The target is a DUF3227 domain-containing protein from a Thermoproteota archaeon, possibly just one domain of it. Its site combines a largely hydrophobic helical surface, edged with charged residues, and a loop near the N-terminus.

Target sequence: MREDIMQDPVARKFNANFFEDMLANAVVETLEEILGSVATGAIIRMIAELNQSSRESALRDPKALHLGLLGLFGKEGKIIERRILQKLRNNVEAQIDVDGDFLEEIEKIGISYFML

The binder is an antibody Fv with this starting sequence: VH: QVQLVESGGGVVRPGRSLRLSCAASGFTFSDYLMNWVRQAPGKGLEWVAYILNLFNIRYYRDSVKGRFTISRDDSKNTLYLQMNSLRTEDTAVYYCARLSRLETPSGKTGVGIDVWGLGTTVTVSS VL: DIVMTQSPLSLSVTPGEPASISCRSSQSLLRSNGNTYLDWYLQKPGHSPQLLIYLVSSRASGVPDRFSGSGSGTEYTLKISRVEAEDVGVYYCMQNGLKSITFGQGTKLEIK

Co-folded model of the target and the binder:
């Protein structure tokens, strides 16, 4: 009897850009649903200005998003964050508390995505 | 050839700082989660910190939190460990270590530290 | 905090004989995706550690088939069916958590 043929493991690439794009899309979709397209553009510009970065960079930066949403909307920014987490949860296999801390939950998704 | 080379170790007094570097070659550095793992003289392996190039995700063992900072420069293929407020219990060989996603023949995806450097020695003594 | 406890901490084996090393975790290592992130590492004298086993039972590249891993829940075992002189060193189990990594304290394997 031949023992089981064991193949060498293959190290797989991790594509951070794909998940960063998923975050950016969730943000834009959430803002458009709540505020409409014109207001969304203005809000994203303001977040980027607060972050001293491009709009593309700010949309892919959870810390910039958190500070910007709270700065612009106060405590109502948490409602927007909750909706963003809901959209991300629907697209990943991770245990996400949509009422949890935004930065912690985004980090959990990112780590779980690497591990999957 | 896949390789990790640490540098920056030395002998320092308690309360001082050191900065460790790890030069990576032979693979696409930005594709991997990177670790520092240490080993005190005559002791076992102890994980120190890891960093992923997604959302600046970084985690530390509790005993170094607030004193050590892990960072990476993907354009230079280099991992760093800034060690501040060093204590005698930080004395160890420090390994740079690559964590990889590994597929089984059945298609499951695991993880493992599949590349280790040779280590750099940090001695904290008065 | 997940504590990883190995036994024995030291063993001495006649060449050609089997060896068995146990690792116990303070809580289940099974993740919600059905995977168990438990690895085994070998550190040969004077060398850096090397990966032997990942996902409880999968052998890393270049690892001979005399090494096997098993277990579930909180109890895991590494077996060497026929110990060779090159197998001398310290064996570590490791759990890979989402926010931390924990090694066992190590098991030193020596040749009689």
């Amino acid at each position: 009897m031949r023992e089981d043929i064991m193949q060498d493991p293959v190290a797989r690439k991790f594509n951070a850009n794909f998940f960063e794009d998923m975050l950016a899309n969730a943000v834009v979709e959430t803002l458009e649903e709540i505020l409409g397209s014109v207001a969304t553009g203005a809000i994203i510009r303001m977040i980027a200005e607060l972050n001293q970065s491009s709009r593309e960079s700010a949309l892919r930066d959870p810390k910039a998003l958190h500070l910007g949403l709270l700065g612009l909307f106060g405590k109502e920014g948490k409602i927007i964050e909750r909706r963003i987490l809901q959209k991300l949860r629907n697209n990943v296999e991770a245990q996400i508390d949509v009422d949890g801390d935004f930065l912690e939950e985004i980090e959990k998704i990112g780590i779980s995505y690497f591990m999957l | 050839q896949v390789q990790l080379v640490e540098s920056g170790g030395g002998v320092v007094r308690p309360g001082r700082s050191l900065r460790l570097s790890c030069a990576a070659s032979g693979f696409t550095f930005s594709d991997y989660l990177m670790n520092w793992v240490r080993q005190a003289p005559g002791k076992g392996l102890e994980w120190v910190a890891y960093i992923l190039n997604l959302f600046n995700i970084r985690y530390y063992r509790d005993s170094v939190k607030g004193r050590f900072t892990i960072s990476r420069d993907d354009s230079k293929n280099t991992l760093y460990l800034q060690m501040n407020s060093l204590r005698t219990e930080d004395t160890a060989v420090y390994y740079c270590a690559r964590l990889s996603r590994l597929e089984t023949p059945s298609g499951k995806t695991g993880v493992g530290i599949d590349v280790w450097g040779l280590g750099t020695t940090v001695t904290v003594s008065s | 905090d997940i504590v990883m406890t190995q036994s024995p901490l030291s063993l001495s084996v006649t060449p050609g004989e089997p060896a068995s090393i146990s690792c116990r975790s303070s809580q289940s290592l099974l993740r919600s995706n059905g995977n168990t992130y438990l690895d085994w590492y070998l550190q040969k004298p004077g060398h850096s550690p090397q990966l032997l086993i990942y996902l409880v039972s999968s052998r890393a590249s270049g690892v001979p088939d005399r090494f096997s891993g098993s277990g579930s829940g909180t109890e895991y075992t590494l077996k060497i069916s026929r110990v060779e002189a090159e197998d001398v060193g310290v064996y570590y189990c490791m759990q890979n958590g989402l926010k931390s990594i924990t090694f066992g304290q190590g098991t030193k394997l020596e040749i009689k």

Numbering runs sequentially along each chain, with binder residues marked heavy or light. All structures and effects on binding are computed, not measured. Each variant is made from, and compared with, the baseline, the best design so far.

Problem: Heavy Leu99, in CDR-H3, grazes target Phe114. What does heavy Leu99Gln do?

Solution: Predicted binding is weaker, and the baseline stands. The variant cannot be placed reliably on the target, so its contacts are unknown. A polar amide may suit the neighbourhood of an aromatic ring less well than leucine does.

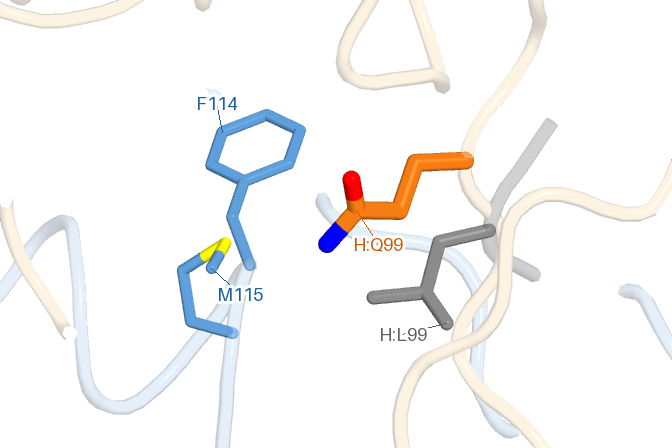
Heavy Leu99Gln, with the old side chain in gray, the new one in orange, and target Phe114 and Met115 in blue. These views use one predicted model apiece and draw its polar contacts as dashes; the text goes by what most predictions agree on, which may be fewer bonds.

Problem: Heavy Leu99 lies by target Phe114, while light Gly97 in CDR-L3 just reaches target Met115. How does heavy Leu99Arg with light Gly97Gln fare?

Solution: The predicted effect is negative, so neither is kept. No dependable complex emerges. Large polar side chains may be hard to accommodate beside these nonpolar residues, though either replacement could be responsible.

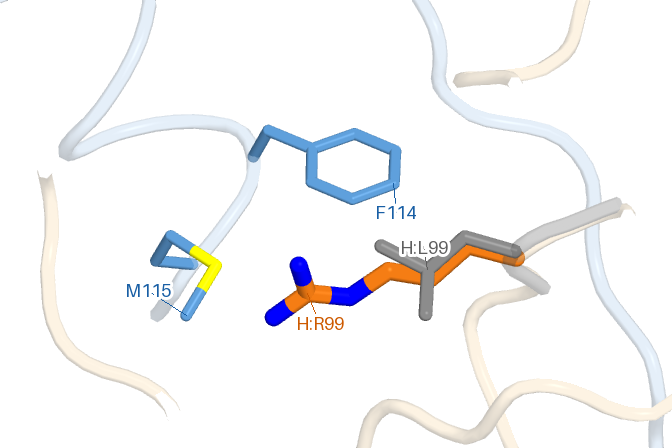
Heavy Leu99Arg beside target Phe114 and Met115.

Problem: Heavy Ile57 in CDR-H2 rests against target Glu107 and Ile111, and light Ala60 in CDR-L2 brushes target Pro9. What follows from heavy Ile57Leu plus light Ala60Leu?

Solution: This pair is expected to reduce affinity and is dropped. Its binding geometry is uncertain. Both positions stay nonpolar, which suggests a difficulty with shape: altered branching at one or added bulk at the other.

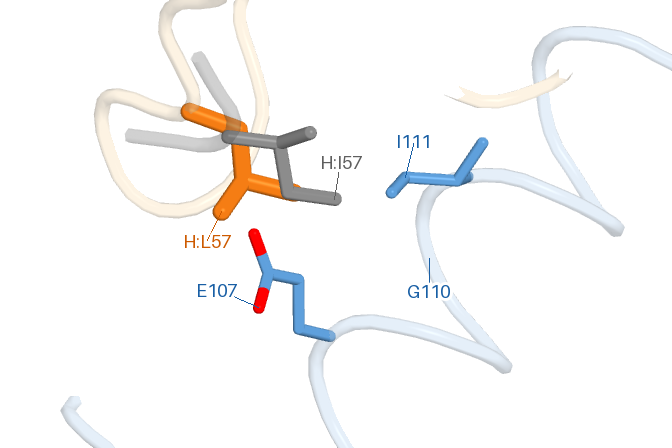
Heavy Ile57Leu with target Glu107, Gly110 and Ile111.

Problem: Heavy Asp31 in CDR-H1 contacts target Lys13, and light Asn33 in CDR-L1 skims target Leu116. What is the effect of heavy Asp31Glu with light Asn33Met?

Solution: The variant is expected to be a weaker binder, leaving the baseline unchanged. Both side chains grow longer, but without a trustworthy structure there are no contacts to explain the result.

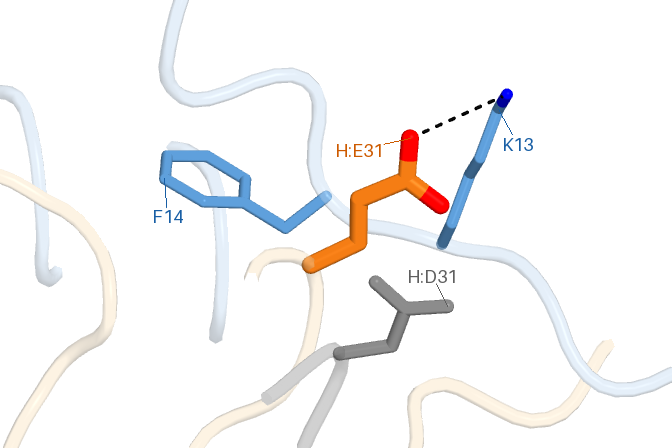
Heavy Asp31Glu near target Lys13 and Phe14.

Problem: In CDR-H3, heavy Arg101 pairs backbone to backbone with target Arg12, despite their like charges. It also lies against target Phe114 and hydrogen-bonds to the backbone of that residue and of Leu116. Heavy Leu102 covers target Pro9 and Ala11. What happens with heavy Arg101Tyr and Leu102Phe?

Solution: The combination is predicted to be damaging and is set aside. Its placement is unresolved. Tyrosine removes the charge repulsion but probably cannot reproduce arginine's hydrogen bonds, and phenylalanine may also fit poorly against the target loop.

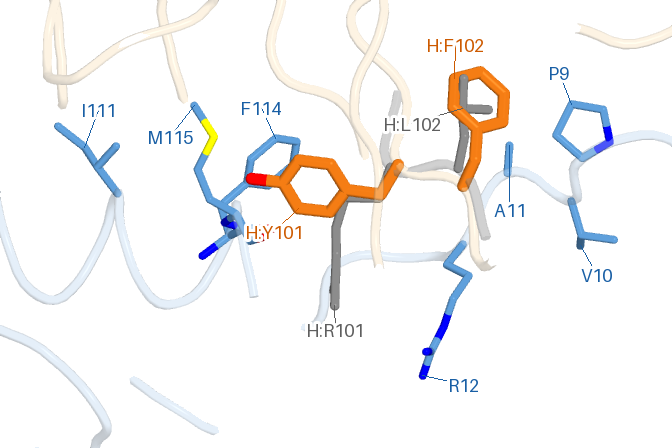
Heavy Arg101Tyr and Leu102Phe laid onto the earlier design's pose, with target residues including Pro9, Ala11, Arg12 and Phe114.

Problem: Heavy Leu102 meets target Pro9 and Ala11, and light Leu98 in CDR-L3 meets target Ile111. How does heavy Leu102Met with light Leu98Tyr compare?

Solution: Predicted binding is weaker, so both leucines stay. The modelled complex is too uncertain to interpret, although one or both sites may prefer leucine's compact, branched shape.

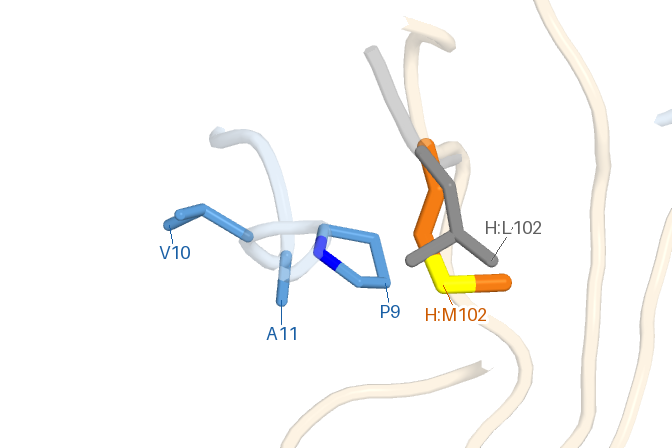
Heavy Leu102Met alongside target Pro9, Val10 and Ala11.

Problem: Light Tyr37 in CDR-L1 hydrogen-bonds to the backbone of target Met115, a residue that light Asn96 in CDR-L3 only grazes. What do light Tyr37Leu and Asn96Phe do together?

Solution: Their predicted effect is negative, and the baseline holds. No reliable arrangement is found. Leucine lacks tyrosine's hydroxyl, so a lost hydrogen bond is a plausible cause, as is crowding by the new phenylalanine.

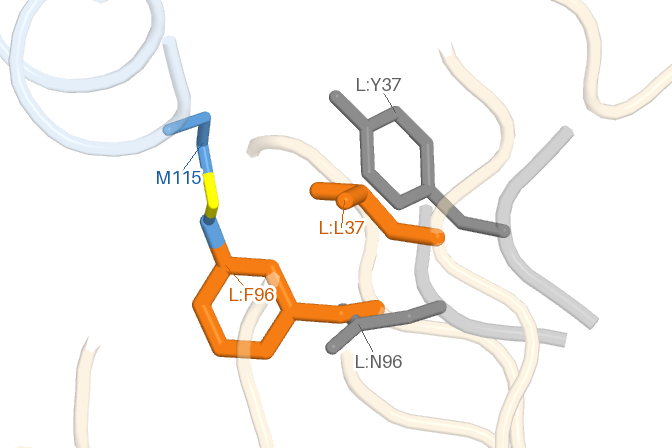
Light Tyr37Leu and Asn96Phe with target Met115.

Problem: Heavy Phe55 in CDR-H2 sits among target Phe19, Leu23, Pro62 and Ile106, while light Asn96 has marginal contact with target Met115. What comes of heavy Phe55Trp plus light Asn96Ile?

Solution: Predicted binding is much stronger, and this variant becomes the baseline. Tryptophan gives up target Phe19 but keeps the other partners, adds target Glu20, Gly110 and Tyr113, and hydrogen-bonds to the backbone of target Arg60. Light Ile96 settles against target Met115. Heavy Leu99 and Val111 now press on target Phe114, and heavy Tyr50 takes over from heavy Tyr59 at target Ile111. The larger ring with its NH donor and the nonpolar isoleucine could both help; their shares cannot be separated.

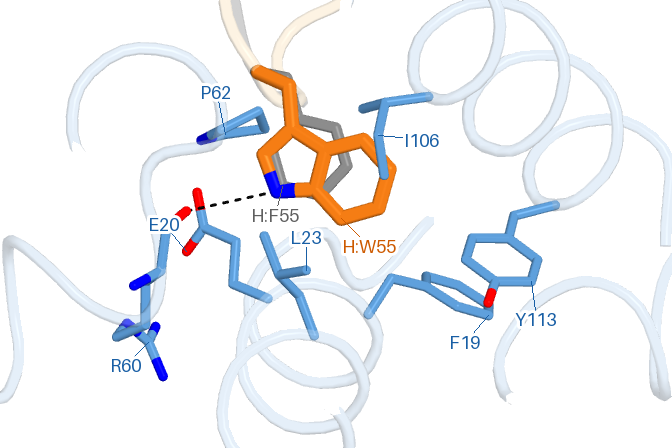
Heavy Phe55Trp among target Phe19, Glu20, Leu23, Arg60, Pro62, Ile106 and Tyr113.

Problem: Heavy Asn53 in CDR-H2 makes faint contact with target Phe14 and Ala16. How does heavy Asn53Gln fare?

Solution: It is expected to enhance affinity and is carried forward. Glutamine only brushes target Ala16. Elsewhere, light Leu98 trades target Lys108 for Ser112, and heavy Tyr59 loses its hydrogen bond to target Glu107. These shifts offer no clear explanation.

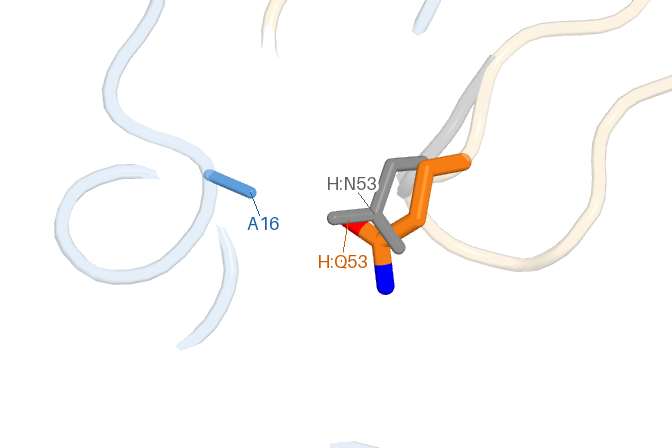
Heavy Asn53Gln next to target Ala16.

Problem: Heavy Pro105 in CDR-H3 has no consistent contact with the target, and light Ile96 leans on target Met115. What results from heavy Pro105Thr with light Ile96Met?

Solution: The pair is predicted to be advantageous, and both enter the baseline. Threonine likewise finds no steady partner, and methionine keeps the contact with target Met115. A more adaptable side chain or a less constrained loop might help, but the contacts leave the cause open.

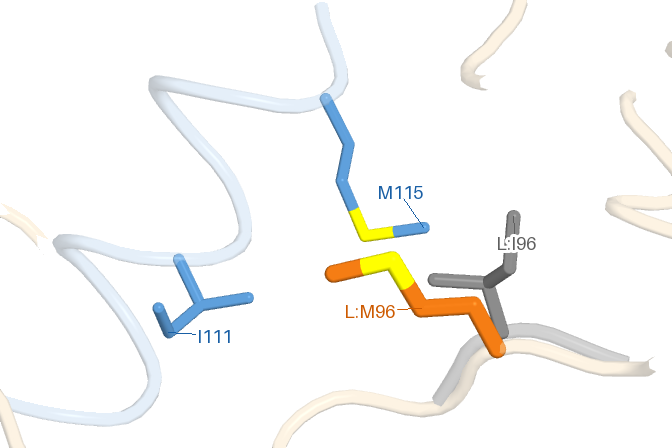
Light Ile96Met with target Ile111 and Met115.

Problem: Heavy Glu103 in CDR-H3 lies against target Arg12. Light Ser61 in CDR-L2 touches target Asp8 and Pro9, hydrogen-bonding to the former. What do heavy Glu103Asp and light Ser61Phe bring?

Solution: Predicted binding is far weaker, and neither is retained. Aspartate forms a salt bridge with target Arg12, while phenylalanine keeps serine's neighbours but loses the hydrogen bond. Farther away, heavy Trp55 exchanges target Gly110 and Tyr113 for Phe19. The lost bond and shifted packing may outweigh the added charge pairing.

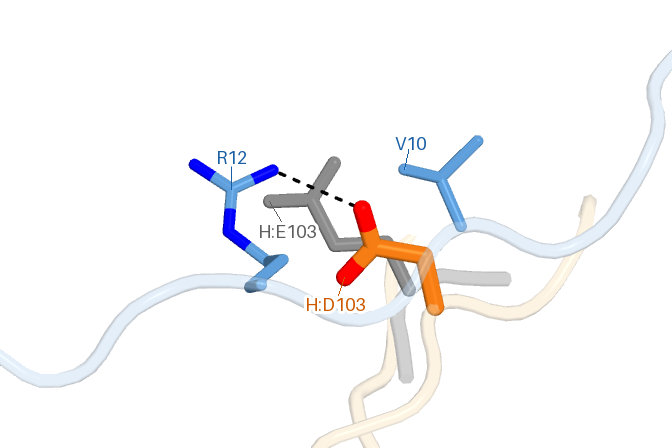
Heavy Glu103Asp beside target Val10 and Arg12.

Problem: Heavy Ile57 now contacts target Glu107, Gly110 and Ile111, and light Arg31 in CDR-L1 forms a salt bridge with target Glu93. How does heavy Ile57His with light Arg31Lys compare?

Solution: This is expected to be a much weaker binder, so the baseline stays. It has no well-defined position on the target. Histidine may fit the helix poorly, or lysine may preserve arginine's charge without its reach and geometry.

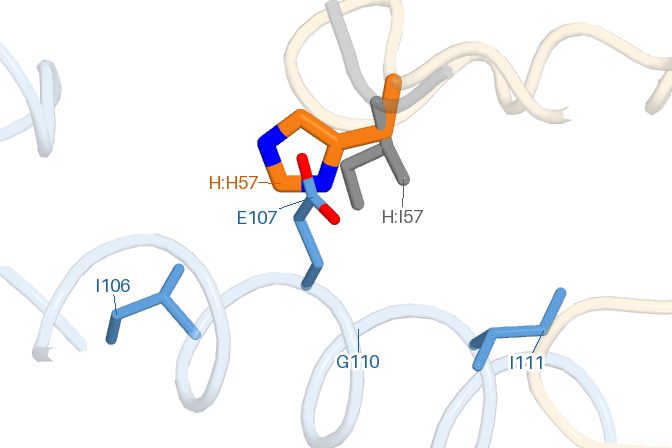
Heavy Ile57His with target Ile106, Glu107, Gly110 and Ile111.

Problem: Heavy Asp31 now only skims target Lys13, Phe14 and Phe114, while light Arg31 pairs with target Glu93. What is the effect of heavy Asp31Leu plus light Arg31Tyr?

Solution: The predicted effect is strongly negative, and both are dropped. Leucine reaches target Ala11, and tyrosine lies against target Met115. The salt bridge to target Glu93 disappears, as does the hydrogen bond from light Ser61 to target Asp8. The new packing, and a bridge between light Lys99 and target Glu104, apparently do not compensate.

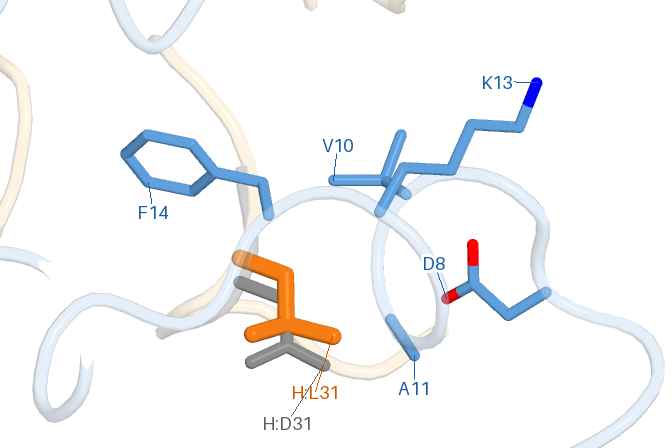
Heavy Asp31Leu with target Asp8, Val10, Ala11, Lys13 and Phe14.

Problem: Heavy Leu99 rests on target Phe114, and light Leu98 nestles among target Ala94, Lys108, Ile111 and Ser112. What happens with heavy Leu99Gln and light Leu98Trp?

Solution: They are expected to reduce affinity sharply and are not adopted. Glutamine still contacts target Phe114. Tryptophan gains target Glu104 but loses Ala94 and Ser112, suggesting that it is too bulky for leucine's niche. Heavy Leu99Gln alone is unfavorable in the starting design, so it may contribute here too.

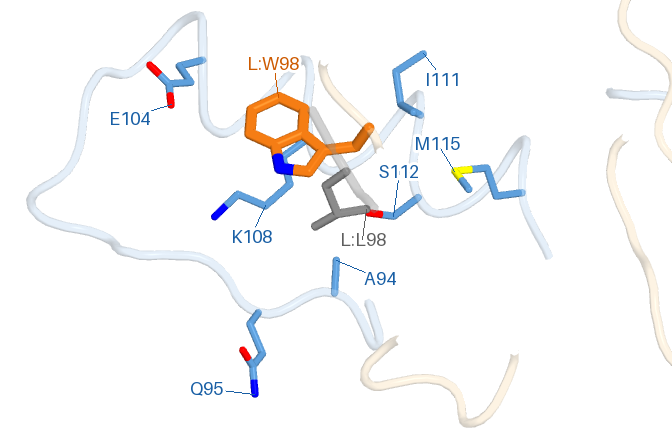
Light Leu98Trp amid target residues including Ala94, Glu104, Lys108, Ile111 and Ser112.

Problem: Heavy Asp31 grazes target Lys13, Phe14 and Phe114, and light Arg31 bridges to target Glu93. What follows from heavy Asp31Leu with light Arg31His?

Solution: The pair is predicted to be highly damaging, and the baseline remains. Leucine contacts target Lys13, while histidine loses the salt bridge and just reaches target Met115. Every variant replacing light Arg31 fares much worse, which suggests that it matters. However, each also alters the heavy chain, and here heavy Asp31Leu could be responsible.

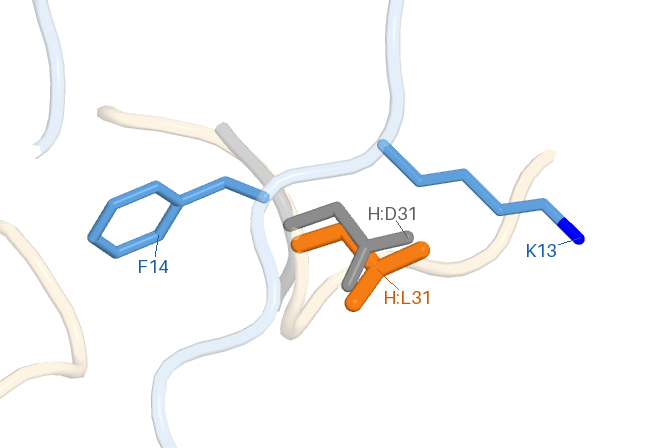
Heavy Asp31Leu near target Lys13 and Phe14.

The best design overall carries heavy Asn53Gln, Phe55Trp and Pro105Thr with light Asn96Met, and its predicted binding is much stronger than that of the start.

Final sequence: VH: QVQLVESGGGVVRPGRSLRLSCAASGFTFSDYLMNWVRQAPGKGLEWVAYILQLWNIRYYRDSVKGRFTISRDDSKNTLYLQMNSLRTEDTAVYYCARLSRLETTSGKTGVGIDVWGLGTTVTVSS VL: DIVMTQSPLSLSVTPGEPASISCRSSQSLLRSNGNTYLDWYLQKPGHSPQLLIYLVSSRASGVPDRFSGSGSGTEYTLKISRVEAEDVGVYYCMQMGLKSITFGQGTKLEIK

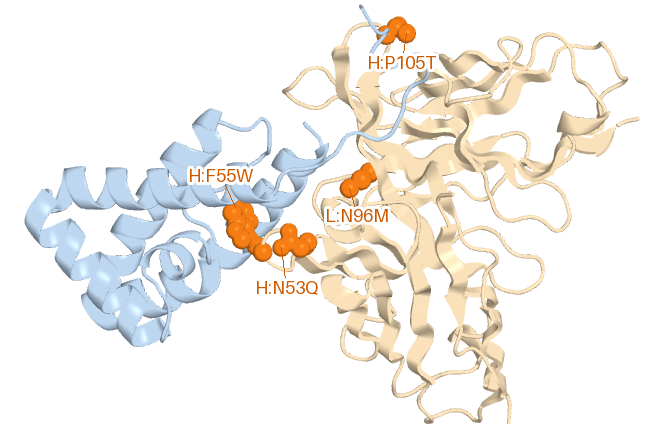
The whole final complex, with the target in pale blue, the binder in pale orange, and side chains that differ from the start as orange spheres.

Against this target, the predictions favor closely fitted nonpolar side chains on the helices. Tryptophan at heavy 55 lies among target Leu23, Pro62, Ile106 and Tyr113 and bonds to the backbone of target Arg60. Heavy Leu52, Leu54 and Ile57 and light Leu98 cover the surface around target Phe14, Gly110 and Ile111. Heavy Leu99 and Val111 meet target Phe114, and methionine at light 96 meets target Met115. Glutamine is preferred to asparagine at heavy 53, for reasons that are unclear.

Around this core, the predictions favor keeping specific polar partners: heavy Arg101 and light Tyr37 for the target's C-terminal backbone, light Ser61 for target Asp8, and light Arg31 for target Glu93. They argue against removing these groups, putting polar residues at heavy 99, or swapping light Leu98 for a large aromatic. Most of these preferences rest on paired replacements, so they are less certain for any single position.